Student: The target is a bacterial acyl-CoA thioesterase of the YbgC/FadM family: MKSKLGQRPEFWNDMTESLLFRFPVTVYYEDTDITGVVYHANYLKYCERARSEILGAERLYQIHQQENLSFVVYRAEMNFRRGAVLGDRLEVQTQPTLTSPYRVQFLQNIVRSSDQQTLVKALIELVCIKQEKPVPVPDWIQEHLPPSD
The starting minibinder is: QDYEATVILEGGQVKLFALALEIGKEISEERIDMNKERNFRKAAELITPLHKMKKNGASDEEIKAFIRKAFNQ

Computed backbone of the complex, before any changes:
């Protein structure tokens, strides 16, 4: 891939509805800047929370404490298309894919419920690590992911 | 306002980008001069120099000071 700013592969448009995880977000006053729109940094937080739910947020702390295992961002590509405003209801739609034994790719769209506009598209790659070394993604996480084809 | 902006980030750059965005927001709001497109562009332009600074051992405070200086222009 030789893309820089401006040109992107179309794989972001290929989400499969039956494989999607959905995470609801309501925009509150604290999410907006003085112009009334959601500030860019908050979209990153919405995406991260959605990924944490898929990985098993309630168990992530446990496996870190017991096995020193965690997920870290390897690469993130984000496209910001349109802003959300105070009171908007959003949905982070995520399709996870196990792209290697060690890495999970997350295709994420943030969609506004009222008009179905896609506000943000993201491609996030995480790597599973233990003691600073890549390790295979745990089986119980893989069981929640759609098969890679 | 419809606009398109894209950023590509490697591992340690995500947190640096987020930090630059947050500091840019703080400064813009203090000055009552919010332009989210400008702030995004400035934060994105800072990723490479910030990453280099961090690799060279810059402290968190040095990183933040560099960002503030960039946004106060």
């Amino acid at each position: 891939m030789k893309s820089k700013l401006g040109q992107r592969p179309e794989f972001w448009n290929d989400m499969t509805e039956s494989l999607l995880f959905r995470f609801p977000v309501t925009v509150y006053y604290e999410d907006t800047d003085i112009t009334g729109v959601v500030y860019h940094a908050n979209y990153l937080k919405y995406c991260e929370r959605a990924r944490s739910e898929i990985l098993g947020a309630e168990r992530l702390y446990q496996i870190h404490q017991q096995e020193n295992l965690s997920f870290v961002v390897y690469r993130a590509e984000m496209n910001f298309r349109r802003g959300a405003v105070l009171g908007d209801r959003l949905e982070v739609q995520t399709q996870p894919t196990l792209t290697s034994p060690y890495r999970v790719q997350f295709l994420q769209n943030i969609v506004r419920s009222s008009d179905q506009q896609t506000l943000v598209k993201a491609l996030i790659e995480l790597v599973c690590i233990k003691q600073e070394k890549p390790v295979p993604v745990p089986d119980w996480i893989q069981e929640h992911l759609p098969p890679s084809d | 306002q419809d606009y398109e902006a894209t950023v590509i980030l490697e591992g340690g750059q995500v947190k640096l980008f987020a930090l630059a965005l947050e500091i840019g927001k703080e400064i813009s709001e203090e000055r009552i001069d919010m332009n989210k497109e400008r702030n995004f562009r400035k934060a994105a332009e800072l990723i490479t120099p910030l990453h280099k600074m961090k690799k060279n051992g810059a402290s968190d405070e040095e990183i933040k000071a560099f960002i503030r200086k960039a946004f106060n222009q």
Where do they meet?

Tutor: Binder residues 5 to 11 pair through their backbone with the target strand running from Y74 to F80. Two binder helices and their connecting loop cover the target's D33 to K45. Every structure and binding outcome here is computed, not measured.

Student: Binder K36, in the second helix, rests against target V37. Would K36R give me a better binder?

Tutor: Yes, a better predicted binder, and it becomes the working design. Arginine keeps V37 and adds a salt bridge with target D33, a hydrogen bond to T35 and contact with Y39. Its broad, charged tip probably connects partners that lysine misses.

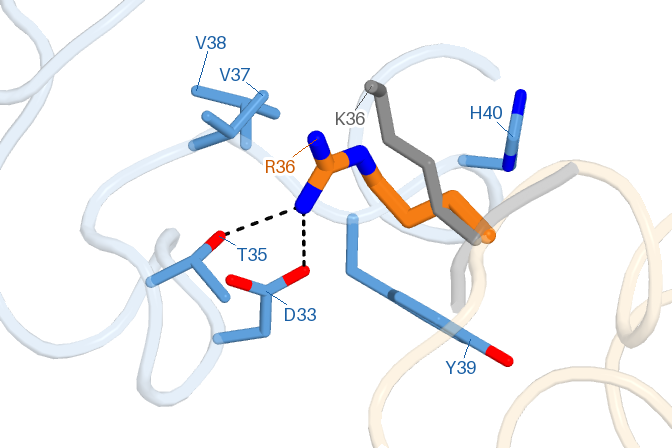
K36R beside target D33, T35, V37 and Y39, with the old side chain gray, the new one orange and the target blue. Throughout, dashed lines are the polar contacts of just the one model drawn; a bond that most other predictions lack is treated as absent in the text.

Student: Binder K25, in the first helix, lies against target D33 and Y39. After K25L, does binding go down?

Tutor: No, predicted binding stays about level, and we keep K25. Leucine retains both contacts and the backbone hydrogen bond to Y39, suggesting that lysine's carbon chain matters more here than its charge.

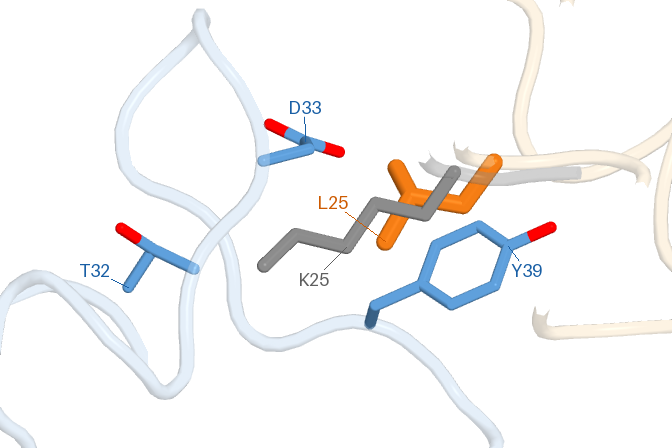
K25L near target T32, D33 and Y39.

Student: Binder V7, in the strand, pairs with the backbone of target M78. Would I regret V7E?

Tutor: Probably; predicted binding gets far worse. The pairing survives, although binder V14 loses contact with target V73. A likely cost is placing a charge near the nonpolar M78 and F80.

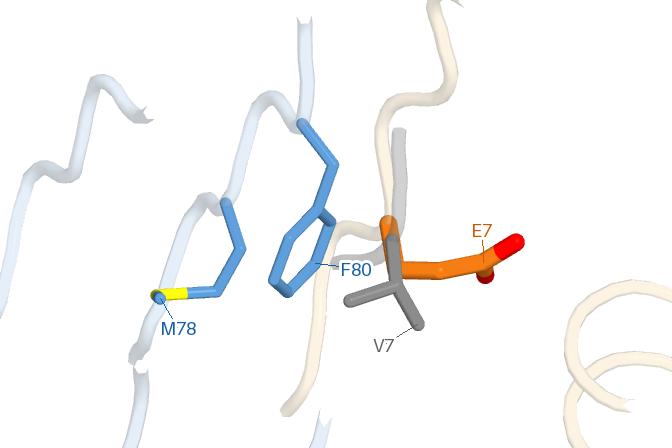
V7E near target M78 and F80.

Student: Along that strand, binder A5 pairs with target F80. Is A5T an improvement?

Tutor: No, the model finds an equivalent binder, so A5 stays. Threonine preserves the pairing, leans on F80 and adds a backbone hydrogen bond to target N79. Extra contacts need not bring a gain.

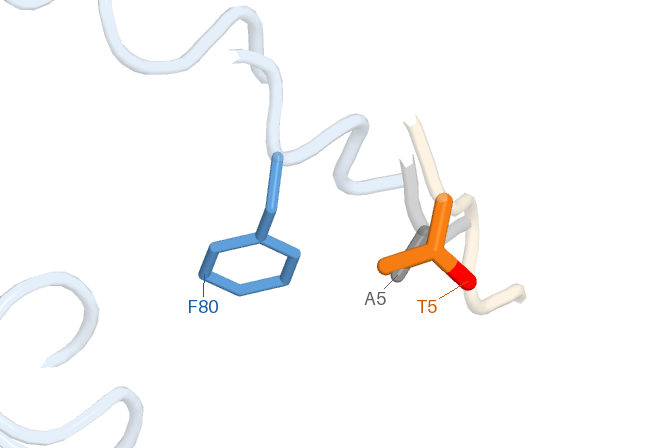
A5T beside target F80.

Student: Binder L21, in the first helix, sits against target H40 and A41. Does L21A weaken binding?

Tutor: Yes, predicted binding goes down. Alanine keeps a backbone hydrogen bond to target Y39 but loses H40 and A41. Binder F17 now meets target L44, which apparently cannot make up for the space leucine leaves.

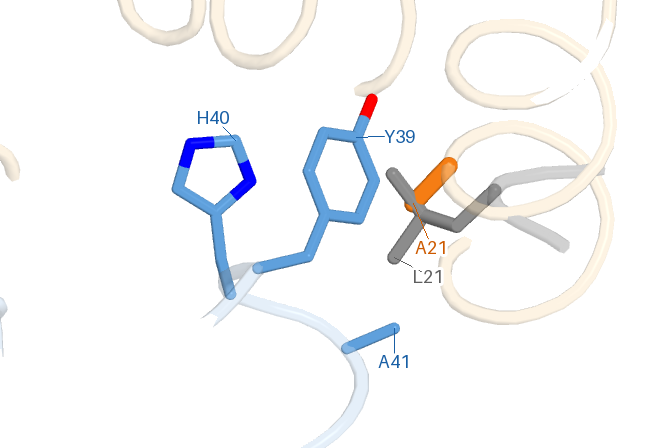
L21A near target Y39, H40 and A41.

Student: Back to binder K25, against target D33 and Y39. Is K25Y a replacement I'd regret?

Tutor: Probably; modelled binding gets worse. Tyrosine touches both and hydrogen-bonds to Y39, but binder L21 and R36 lose contacts with Y39, and V14 leaves target V73. Since leucine is tolerated, the bulky ring may be disturbing its neighbours.

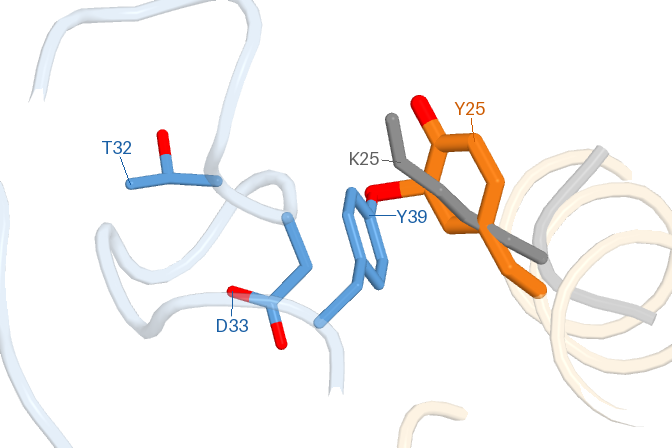
K25Y near target T32, D33 and Y39.

Student: Binder R36 engages target D33, T35, V37 and Y39. Would R36A make a better binder?

Tutor: No, a worse one is predicted. Alanine gives up all of those and only grazes target H40. Binder K25 and E29 also lose contacts with target D33 and I34, so arginine may steady the whole patch.

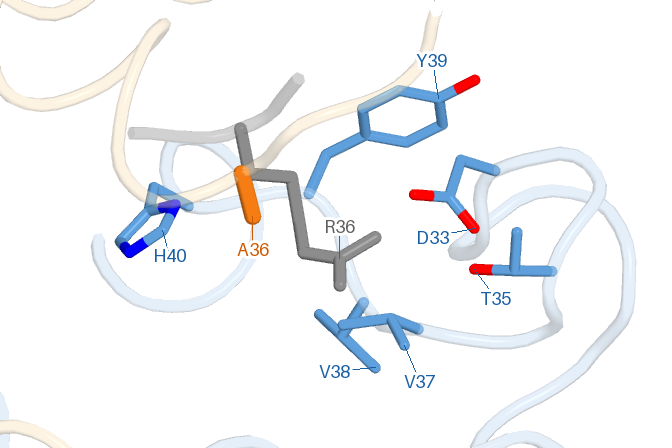
R36A near target D33, T35, V37, Y39 and H40.

Student: And with R36L, replacing the same arginine, does binding fall?

Tutor: Yes, it is expected to fall. Leucine touches target D33, V37 and Y39 but cannot form the salt bridge or the hydrogen bond to T35, and neighbouring contacts rearrange. Nonpolar bulk seems no substitute for arginine's polar tip.

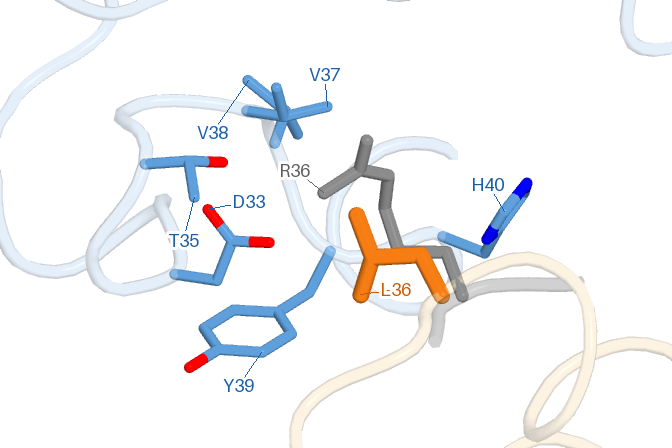
R36L near target D33, T35, V37 and Y39.

Student: Binder A18, in the first helix, just brushes target A41 and L44. Would I regret ordering A18V?

Tutor: No, it improves predicted binding and joins the working design. Valine settles against L44, its extra methyl groups probably filling a small nonpolar gap.

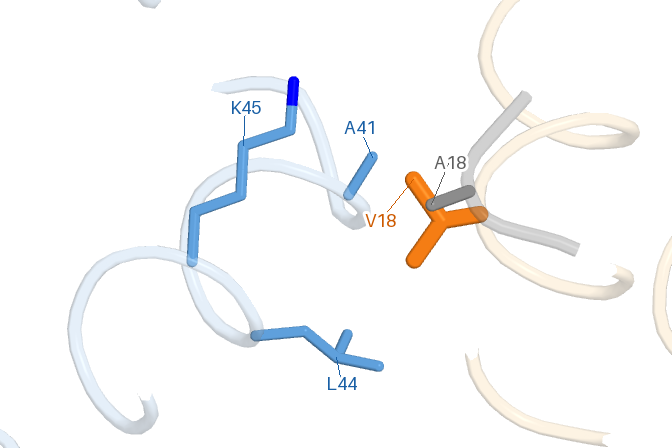
A18V near target A41, L44 and K45.

Student: Binder F40, in the second helix, contacts target H40 and F80. Would F40Q bind better?

Tutor: No, far worse in the prediction. Glutamine keeps H40 but loses F80, and binder N39 drops its hydrogen bond to target Y39. Despite new contacts elsewhere, a flexible polar chain seems a poor stand-in for a ring among these rings.

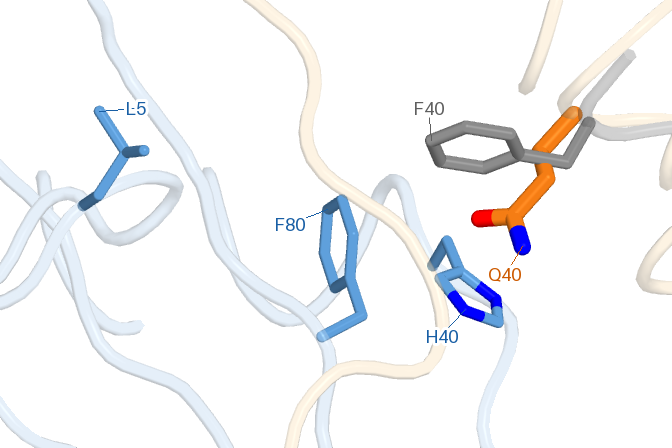
F40Q near target L5, H40 and F80.

Student: Binder E22, in the first helix, forms a salt bridge with target K45. Does binding drop after E22Y?

Tutor: Yes, predicted binding drops sharply, and the model cannot place the binder reliably. With no contacts to read, I can only suspect the lost charge pair, the added bulk, or both.

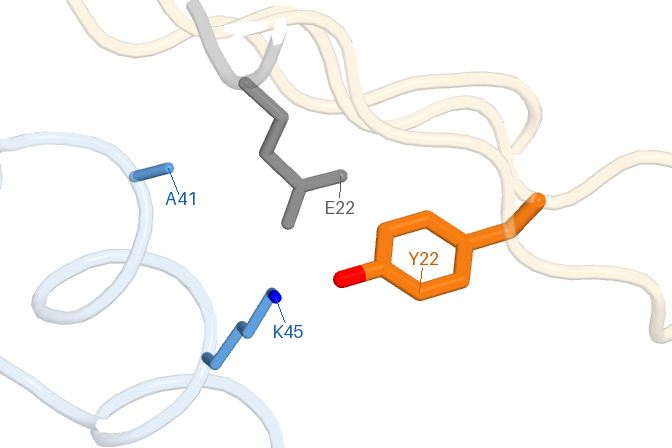
E22Y overlaid on the earlier design's pose, near target A41 and K45.

Student: Binder Q13, early in the first helix, has no lasting target contact. Is Q13E something I'd regret?

Tutor: No, computed binding improves, and we carry it forward. Glutamate forms a salt bridge with target K4. The binder's strand also engages that loop, with V7 against K4, I8 pairing with its backbone and T6 against G6, although binder E4 loses its salt bridge with target R81. The new charge plausibly helps hold the loop alongside the strand.

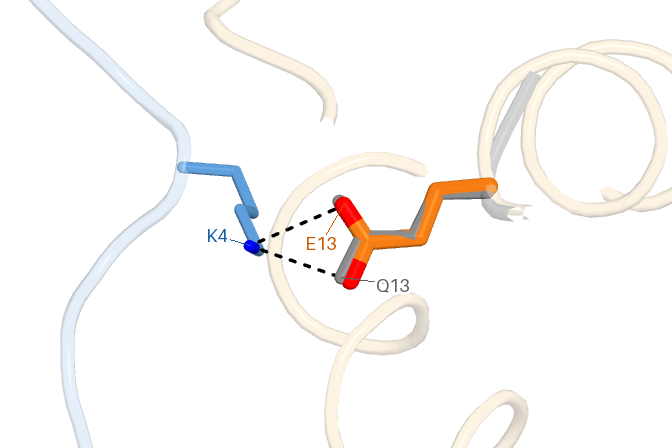
Q13E beside target K4.

Student: Binder G11, in a loop, pairs with target Y74, while K25 and R36 share target D33 and Y39. Would G11N/K25E/R36K give a better binder?

Tutor: No, a far worse predicted binder, with no dependable placement. R36K undoes an earlier gain, E25 could repel target D33, and the turn may need glycine, but this trial cannot separate those possibilities.

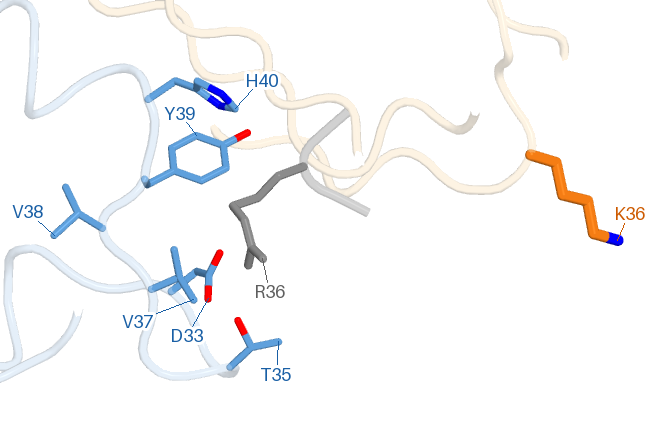
R36K overlaid on the earlier design's pose, near target D33, T35, V37 and Y39.

Student: The binder's own D33, in the loop between its helices, makes no persistent target contact. Does D33I lower binding?

Tutor: Yes, greatly, according to the model, which finds no trustworthy arrangement for the pair. The contacts don't explain this. Aspartate might shape the loop that positions binder M34 and R36.

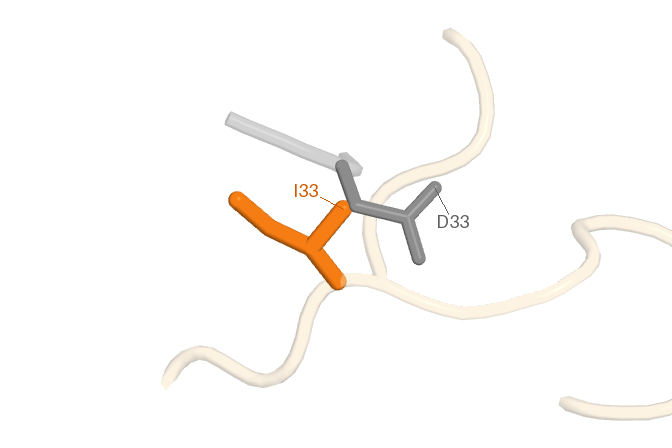
Binder D33I overlaid on the earlier design's pose, with no target residue close enough to draw.

Student: Binder Y3, before the strand, only skims target F80, R81 and R82. Binder I32, in the loop, and L50, in the second helix, have no regular target partners. Would I regret Y3F/I32L/L50A?

Tutor: No, predicted binding improves, and all three enter the working design. F3 rests on target H40, L32 grazes target I34, and A50 stays uninvolved, while binder E4 loses a contact with target N79. The ring against H40 may help, but no replacement can be credited alone.

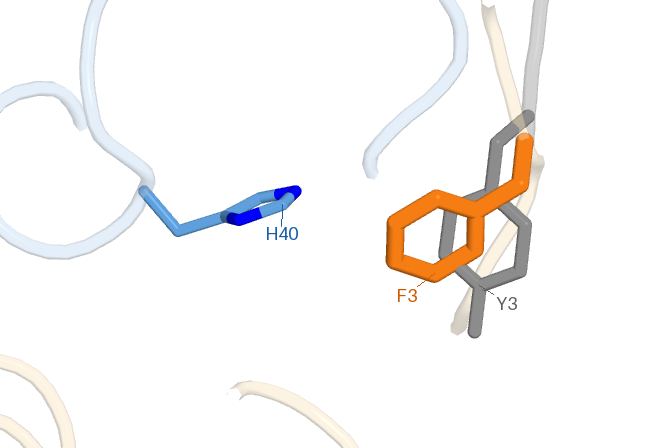
Y3F beside target H40.

Student: Binder E10, in the strand, lightly touches target Y74 and R75. E13 pairs with target K4, and L21 lies on target Y39, H40 and A41. Is E10D/E13F/L21R a better binder?

Tutor: No, it is predicted to be far worse, and its position on the target is uncertain. Removing the charge opposite K4 and putting one in leucine's snug spot are both plausible causes, though neither is isolated.

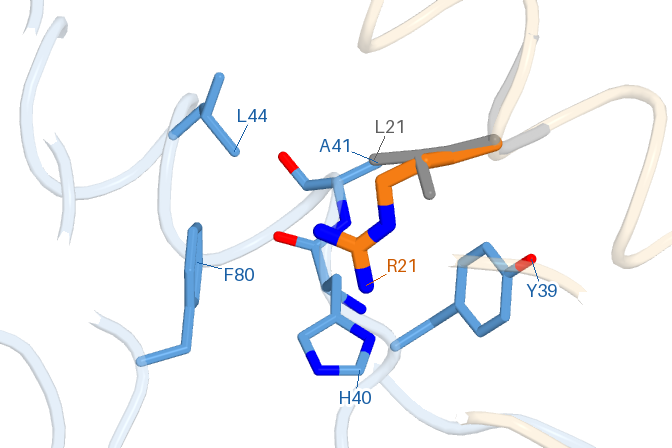
L21R overlaid on the earlier design's pose, near target Y39, H40, A41, L44 and F80.

Student: Which design comes out best overall?

Tutor: The one carrying Y3F/Q13E/A18V/I32L/K36R/L50A. It is predicted to bind far better than the start, with a confidently modelled interface. Its sequence is: QDFEATVILEGGEVKLFVLALEIGKEISEERLDMNRERNFRKAAELITPAHKMKKNGASDEEIKAFIRKAFNQ

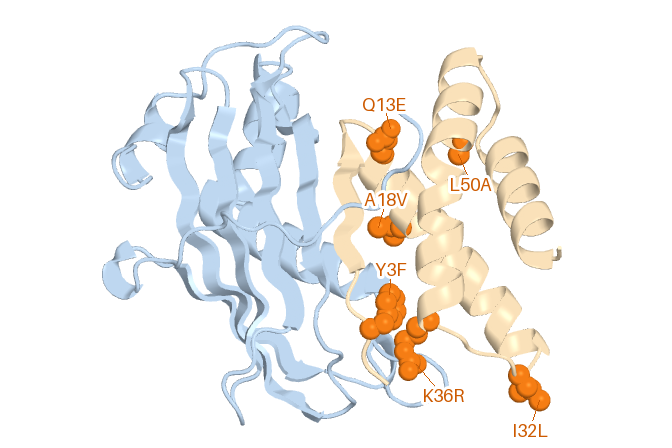
The final complex, with the target pale blue, the binder pale orange and the side chains that differ from the start as orange spheres.

Student: So what does this target want from a binder?

Tutor: The predictions favor a strand that pairs with target Y74 to F80 on one side and the K4 to G6 loop on the other, with nonpolar valine at binder position 7. They favor hydrophobic side chains across the middle: valine at 18 against target L44, leucine at 21 against H40 and A41, and phenylalanine at 40 against H40 and F80. Phenylalanine at 3 fits too, though its evidence comes from a combined replacement.

Around these, they favor complementary charges: glutamate at binder 13 for target K4, glutamate at 22 for K45, and arginine at 36 for D33 and T35. Binder position 5 accepts alanine or threonine, and 25 accepts lysine or leucine.

They count against glutamate at binder 7, glutamine at 40, alanine at 21, tyrosine at 22 or 25, and alanine or leucine at 36. They also favor keeping the binder's D33, even though it has no steady partner on the target.